Client: The target is a DUF3168 domain-containing protein from an unclassified Chelatococcus: MEVTHALQAAAVAALKASPAVTALVAGRVLDRVPDKTAFPYVNLSGFQLIQDDADCIDGAEIFFDVHVWSRTVARTESADIAGAVREVLHKATLLLTDAELTELEHRDTRYMRDPDGVTNHAVVTFRALIEAL
The starting minibinder has 81 residues: REFTEEDFYRLLREIGSPYDDDDLREYARALADFLRNGPSAESLAFFRRQFPAEALPDDGSVEALAREHAEYFRDRLRRLQ

This is the structural model for those sequences.
Amino acid sequence: MEVTHALQAAAVAALKASPAVTALVAGRVLDRVPDKTAFPYVNLSGFQLIQDDADCIDGAEIFFDVHVWSRTVARTESADIAGAVREVLHKATLLLTDAELTELEHRDTRYMRDPDGVTNHAVVTFRALIEAL
Amino acid sequence: REFTEEDFYRLLREIGSPYDDDDLREYARALADFLRNGPSAESLAFFRRQFPAEALPDDGSVEALAREHAEYFRDRLRRLQ
Repeated sequence: MEVTHALQAAAVAALKASPAVTALVAGRVLDRVPDKTAFPYVNLSGFQLIQDDADCIDGAEIFFDVHVWSRTVARTESADIAGAVREVLHKATLLLTDAELTELEHRDTRYMRDPDGVTNHAVVTFRALIEAL
Repeated sequence: REFTEEDFYRLLREIGSPYDDDDLREYARALADFLRNGPSAESLAFFRRQFPAEALPDDGSVEALAREHAEYFRDRLRRLQ
């Protein structure tokens, strides 16, 4: 199995299983955002596989982003969602199909106001180390 | 080095940006134009239209917003090369 797909599937499942995340976004942990999706929602993307110099099968380094989209007067909603996402995924032990997740760590959270002036956008970035089995 | 409007459009779709398709393409065009030509009436037009006039602090704030977005998405595309 392609390790990026396995990681994405496991990360989505973990977020959907979290009471803290679902209290904030319900089931709106998405890989394709439908038209007129209700706010707030979360979308996983930007999966980037980085191979070792000589040993790509034994170890893969994957970066990915969790995008948080919120529309509230206060910016606390996007920060709360970003925090809940971080708590679920940072140093999580996730079960991957045909692969072993050896490390998963939060790397950065960036907050931006979208061009419409009313949408709050957070980007929560993670780094994973994965060994194929 | 120079990313196209289509490159930015695809990235904006991938990250789940809430704009409809026409606005998304206009957003992508503004990002590409800003990076190619710098701040100008044309490259800032999308950002100025989307931000309510009564909520704008000044012209420097629109340019700062546009720069933040253009540089972020350019850097993101660079990581994917």
Where does it sit?

Consultant: Across target strands carrying Tyr41, Asn43, Asp65, Trp69 and Met112, and against loops including Asp114 to Gly117. All structures and binding outcomes here are computed, not measured. Each binder mutant is compared with the template, the best design so far.

Client: Phe47, in helix 3, packs against the target's Pro115. Is Phe47 to Asp worth keeping?

Consultant: No, predicted binding declines. The mutant has no reliable placement, so contacts cannot say why.

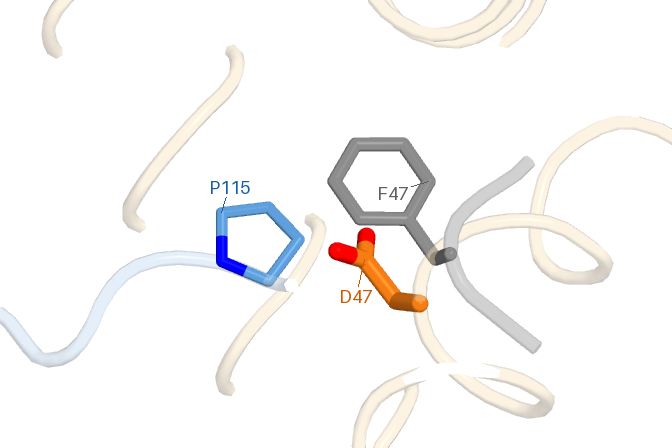
Phe47 to Asp near Pro115, with the old side chain gray, the new orange and target residues blue. In every panel, a dashed line is a polar contact in that particular model; the discussion ignores those that don't recur across predictions.

Client: In helix 4, Arg79 makes a backbone hydrogen bond with the target's Gln48. Does Arg79 to Glu make a better binder?

Consultant: Yes, it is predicted to, and becomes the template. Glu79 only grazes Gln48, so contacts don't explain the gain.

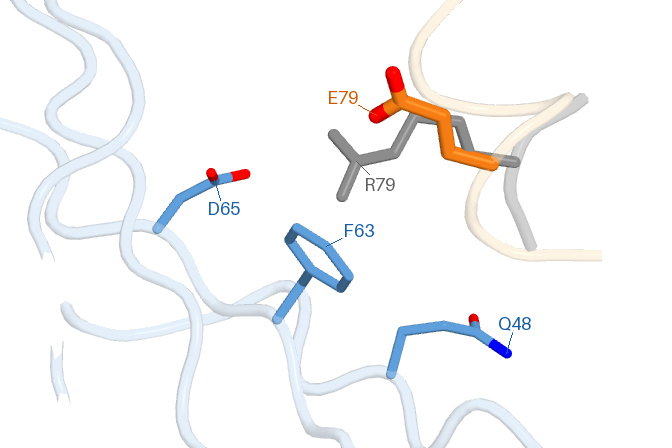
Arg79 to Glu near the target's Gln48, Phe63 and Asp65.

Client: Pro18, in the loop after helix 1, rests on the target's Phe39 and Trp69. What happens with Pro18 to Leu?

Consultant: Predicted binding deteriorates sharply, and the docking becomes uncertain. Proline probably stiffens the loop while fitting against those aromatic rings.

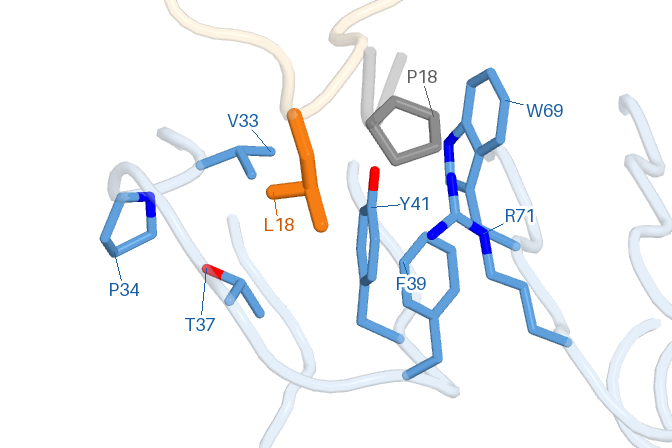
Pro18 to Leu near the target's Phe39, Tyr41 and Trp69.

Client: Nearby, Gly16 forms backbone hydrogen bonds with the target's Tyr41 and Asn43. Does binding survive Gly16 to Asn?

Consultant: No, it is predicted to weaken greatly, with no dependable pose. A side chain may crowd this close backbone approach.

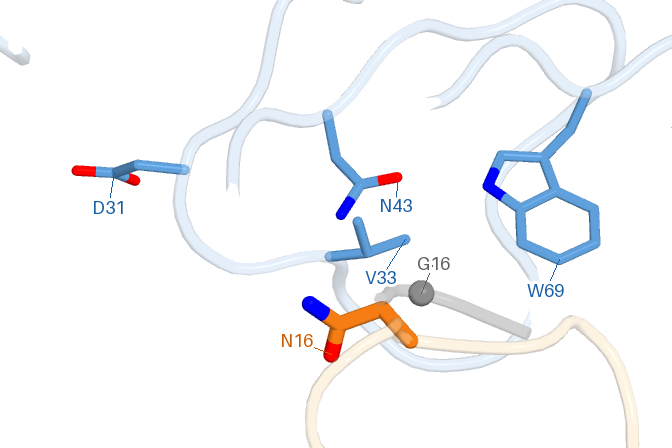
Gly16 to Asn near the target's Val33, Asn43 and Trp69.

Client: Phe51, in the loop after helix 3, lies against the target's Gly117. What is the effect of Phe51 to Arg?

Consultant: Positive, as predicted, so the template takes it. Arg51 keeps that contact, and the binder's Tyr19 gains a hydrogen bond to the target's Asp114. A positive charge may suit this acidic target loop, though no salt bridge appears.

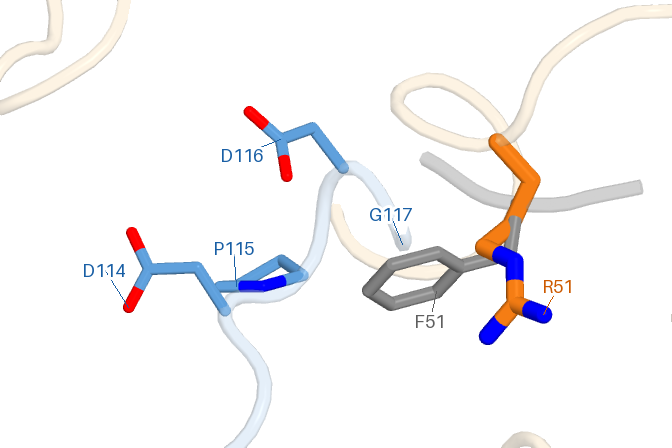
Phe51 to Arg beside target residues Asp114 to Gly117.

Client: Leu80, in helix 4, touches the target's Gly46. Is binding better with Leu80 to Ala?

Consultant: No, it is modelled as about the same, so Leu80 stays. Ala80 merely brushes the target's Gln48, suggesting that leucine's packing contributes little.

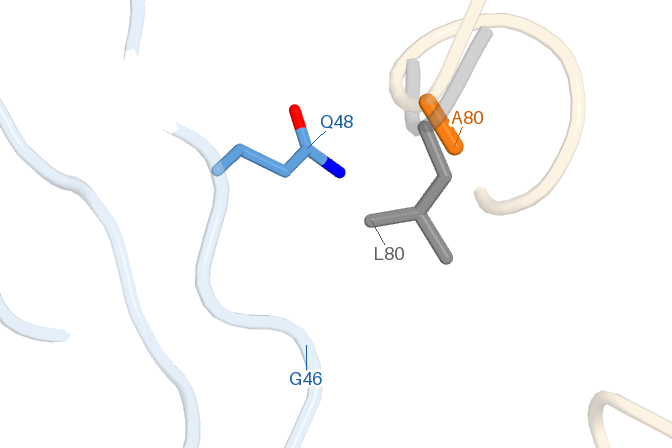
Leu80 to Ala near the target's Gly46 and Gln48.

Client: Phe47 still packs against the target's Pro115. Is Phe47 to Asp worth adopting in the present template?

Consultant: Yes, predicted binding now improves, and it is kept. Asp47 holds the Pro115 contact. The template has since acquired Glu79 and Arg51, and nearby Arg51 might offset the negative charge, but the contacts don't establish that.

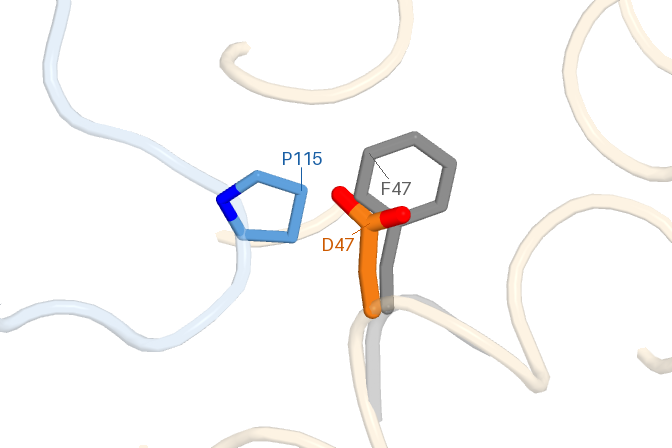
Phe47 to Asp beside the target's Pro115.

Client: Gln50, in helix 3, touches the target's Pro115 and Asp116. Does Gln50 to Arg give a better binder?

Consultant: No, a poorer one is predicted. Arg50 keeps Asp116 but loses Pro115, while the binder's Leu56 picks up the target's Arg113. The lost proline contact may matter, and no salt bridge forms to compensate.

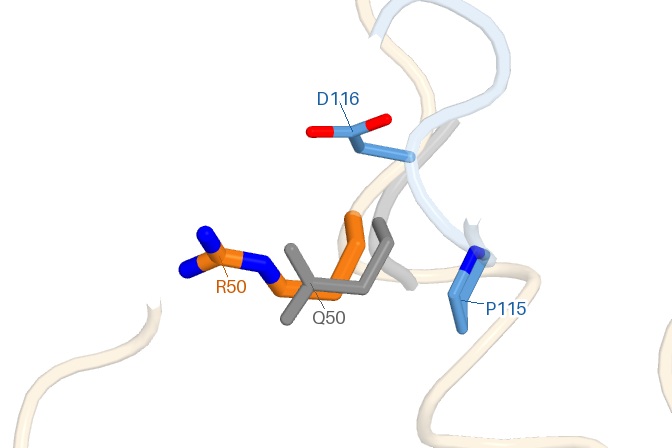
Gln50 to Arg near the target's Pro115 and Asp116.

Client: Arg76, in helix 4, forms a salt bridge with the target's Asp65. What happens with Arg76 to Asn?

Consultant: Predicted binding deteriorates badly, and the placement is unreliable. Asparagine is short and neutral, so it presumably cannot replace that charge pair.

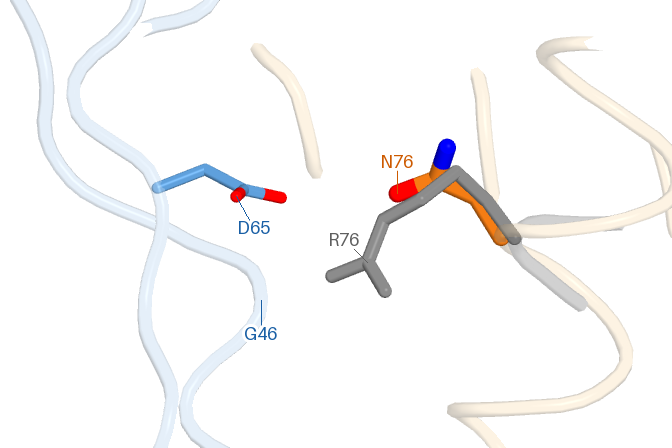
Arg76 to Asn near the target's Gly46 and Asp65.

Client: Phe46, in helix 3, also contacts the target's Pro115. Does binding survive Phe46 to His?

Consultant: No, it weakens severely in the prediction, leaving no trustworthy pose. A smaller, more polar ring may pack less well against the proline or within the binder.

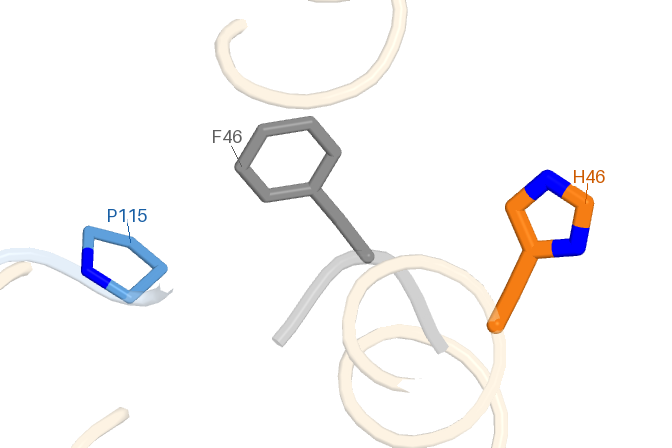
Phe46 to His, overlaid on the template's pose, near the target's Pro115.

Client: Pro18 rests on the target's Phe39 and Trp69, while Arg51 skims its Pro115, Asp116 and Gly117. What is the effect of Pro18 to Ser with Arg51 to Met?

Consultant: Strongly negative, by prediction. Ser18 keeps only Phe39, Met51 skims the same residues, and the binder's Tyr19 lets go of the target's Asp114. Either mutation could be responsible, though the leucine mutant also suggests position 18 prefers proline.

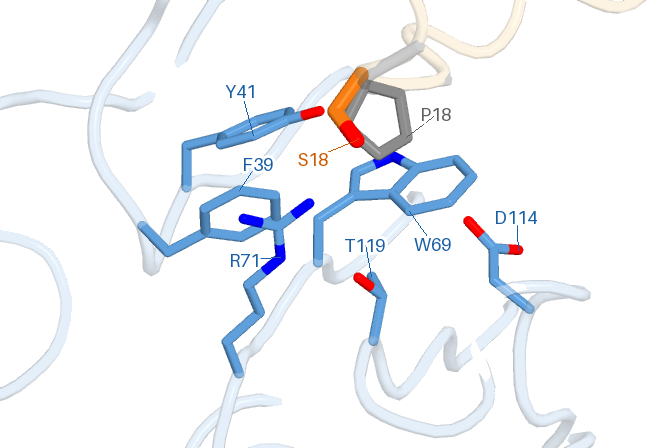
Pro18 to Ser near the target's Phe39 and Trp69.

Client: The loop residue Tyr19 packs against the target's Asp114 and Pro115, and hydrogen-bonds to Asp114 and the Asp116 backbone. Is binding better with Tyr19 to Met?

Consultant: No, it is predicted to be far worse. Met19 retains only Pro115. The binder also loses Glu14's backbone bond to the target's Asn43 and Asp47's contact with Pro115. A flexible chain may brace this region less well than a ring.

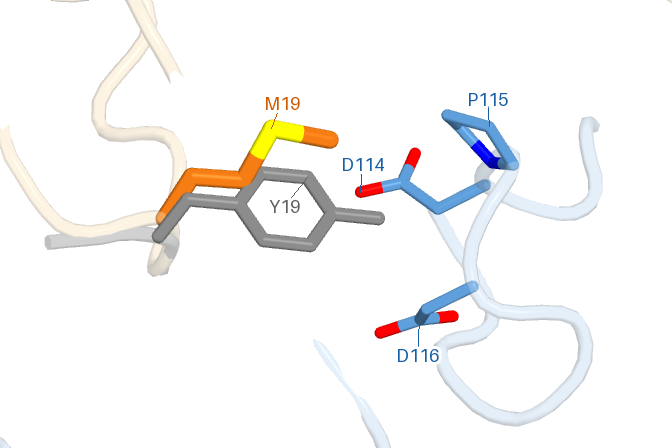
Tyr19 to Met near the target's Asp114, Pro115 and Asp116.

Client: Ser17, in the same loop, lies against the target's Trp69. Would Ser17 to Trp be worth keeping?

Consultant: No, predicted binding declines steeply, with no convincing docking. There is probably too little room for so large a side chain.

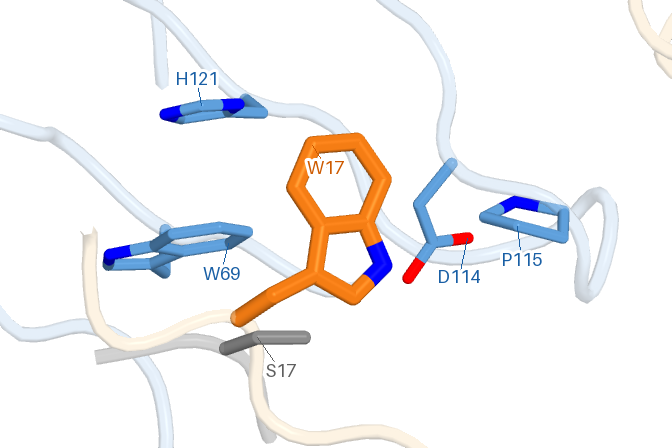
Ser17 to Trp near the target's Trp69, Asp114 and His121.

Client: Glu68, in helix 4, only grazes the target's Arg110, Tyr111 and Met112. Is the Glu68 to Phe mutant a better binder?

Consultant: No, it is modelled as much poorer. Phe68 does pack against Met112, so contacts don't explain the drop. Losing a negative charge near Arg110 is one possibility.

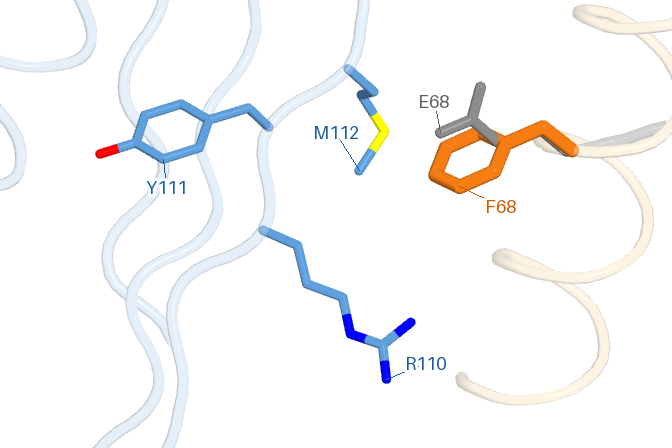
Glu68 to Phe near the target's Arg110, Tyr111 and Met112.

Client: Arg13, in helix 1, has no steady target contact, and Tyr19 engages the target's Asp114, Pro115 and Asp116. What happens with Arg13 to Phe plus Tyr19 to Phe?

Consultant: Predicted binding improves, and both enter the template. Phe13 packs against the target's Arg32. Phe19 keeps only Pro115, and the binder's Asp47 loses its Pro115 contact. Neither mutation can be credited alone, but comparison with methionine suggests the ring at 19 matters more than the hydroxyl.

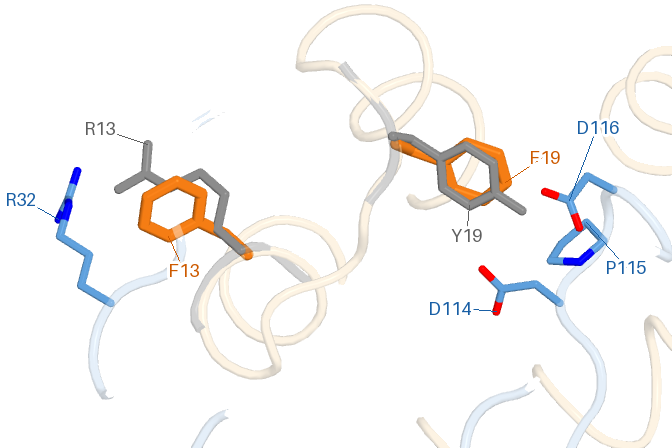
Arg13 to Phe and Tyr19 to Phe near the target's Arg32, Asp114, Pro115 and Asp116.

Client: Gly16 has its backbone bonds to the target's Tyr41 and Asn43. Does binding survive Gly16 to Glu?

Consultant: No, a large loss is predicted, and the pose is uncertain. As with asparagine, the loop probably needs glycine's small size or backbone freedom.

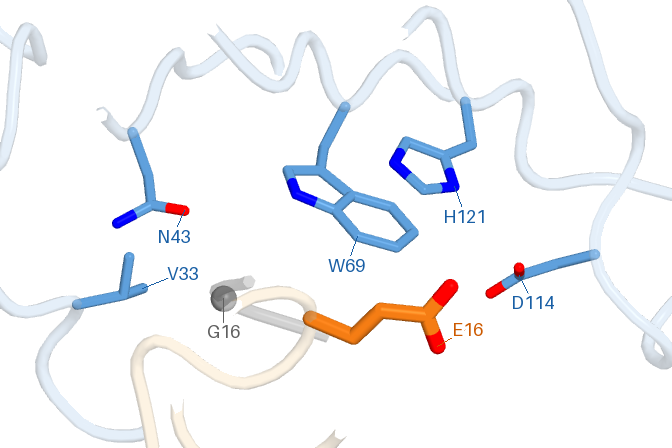
Gly16 to Glu, overlaid on the template's pose, near the target's Val33, Asn43 and Trp69.

Client: Phe13 leans on the target's Arg32, and the loop residue Pro52 brushes its Asp116 and Val118. What is the effect of Phe13 to Asp with Pro52 to His?

Consultant: Very negative in the prediction, with no reliable placement. Losing either the aromatic contact or proline's rigidity could be responsible.

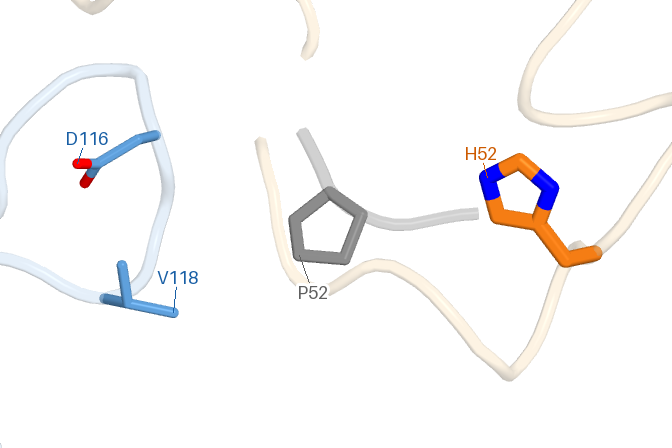
Pro52 to His, overlaid on the template's pose, near the target's Asp116 and Val118.

Client: Glu14, in helix 1, makes a backbone hydrogen bond with the target's Ser45, and Asp47 now just grazes its Pro115. Is binding better with Glu14 to Ser plus Asp47 to Tyr?

Consultant: Yes, predicted binding is better, and both are kept. Ser14 only skims the target's Asn43 and Ser45. Tyr47 packs against Pro115, while the binder's Gln50 loses that contact. An aromatic ring on proline is a plausible benefit, but the two effects cannot be separated.

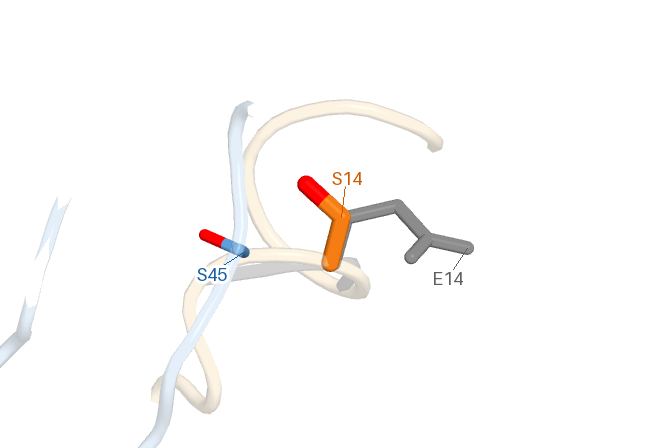
Glu14 to Ser beside the target's Ser45.

Client: Which design is best overall?

Consultant: That last mutant, carrying Phe13, Ser14, Phe19, Tyr47, Arg51 and Glu79. It is predicted to bind far better than the start, with a confidently modelled interface: REFTEEDFYRLLFSIGSPFDDDDLREYARALADFLRNGPSAESLAFYRRQRPAEALPDDGSVEALAREHAEYFRDRLRELQ

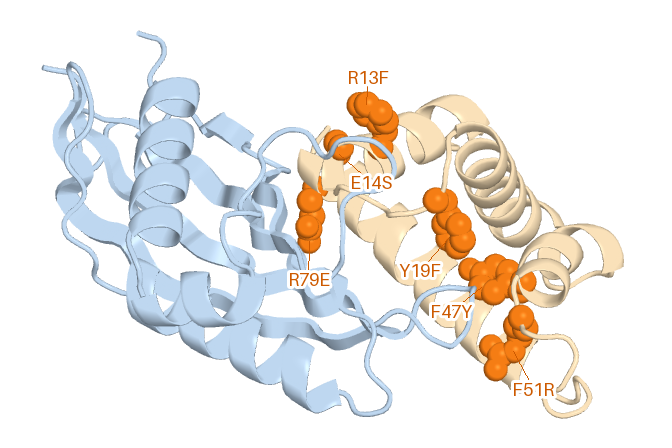
The final complex, with the target pale blue, the binder pale orange and changed side chains as orange spheres.

Client: What does this target want from a binder?

Consultant: The predictions favor three contact regions. First, the binder's Ile15, Gly16, Ser17 and Pro18 fit against the target's Phe39, Tyr41, His67 and Trp69, favoring glycine at 16, a small residue at 17 and proline at 18.

Second, the binder's Phe19, Tyr27, Phe46, Tyr47 and His69 surround the target's Pro115. Aromatic rings are favored at 19 and 46, while 47 depends on its context. Alongside, glutamine is preferred to arginine at 50, and arginine to phenylalanine at 51.

Third, on helix 4, Tyr72 covers the target's Arg110 and Met112, and Arg76 pairs with its Asp65. Glutamate is favored at 79, and 80 tolerates alanine.

The predictions argue against enlarging binder residues 16 and 17, replacing Pro18, removing Arg76's charge, or placing methionine at 19, histidine at 46 or phenylalanine at 68.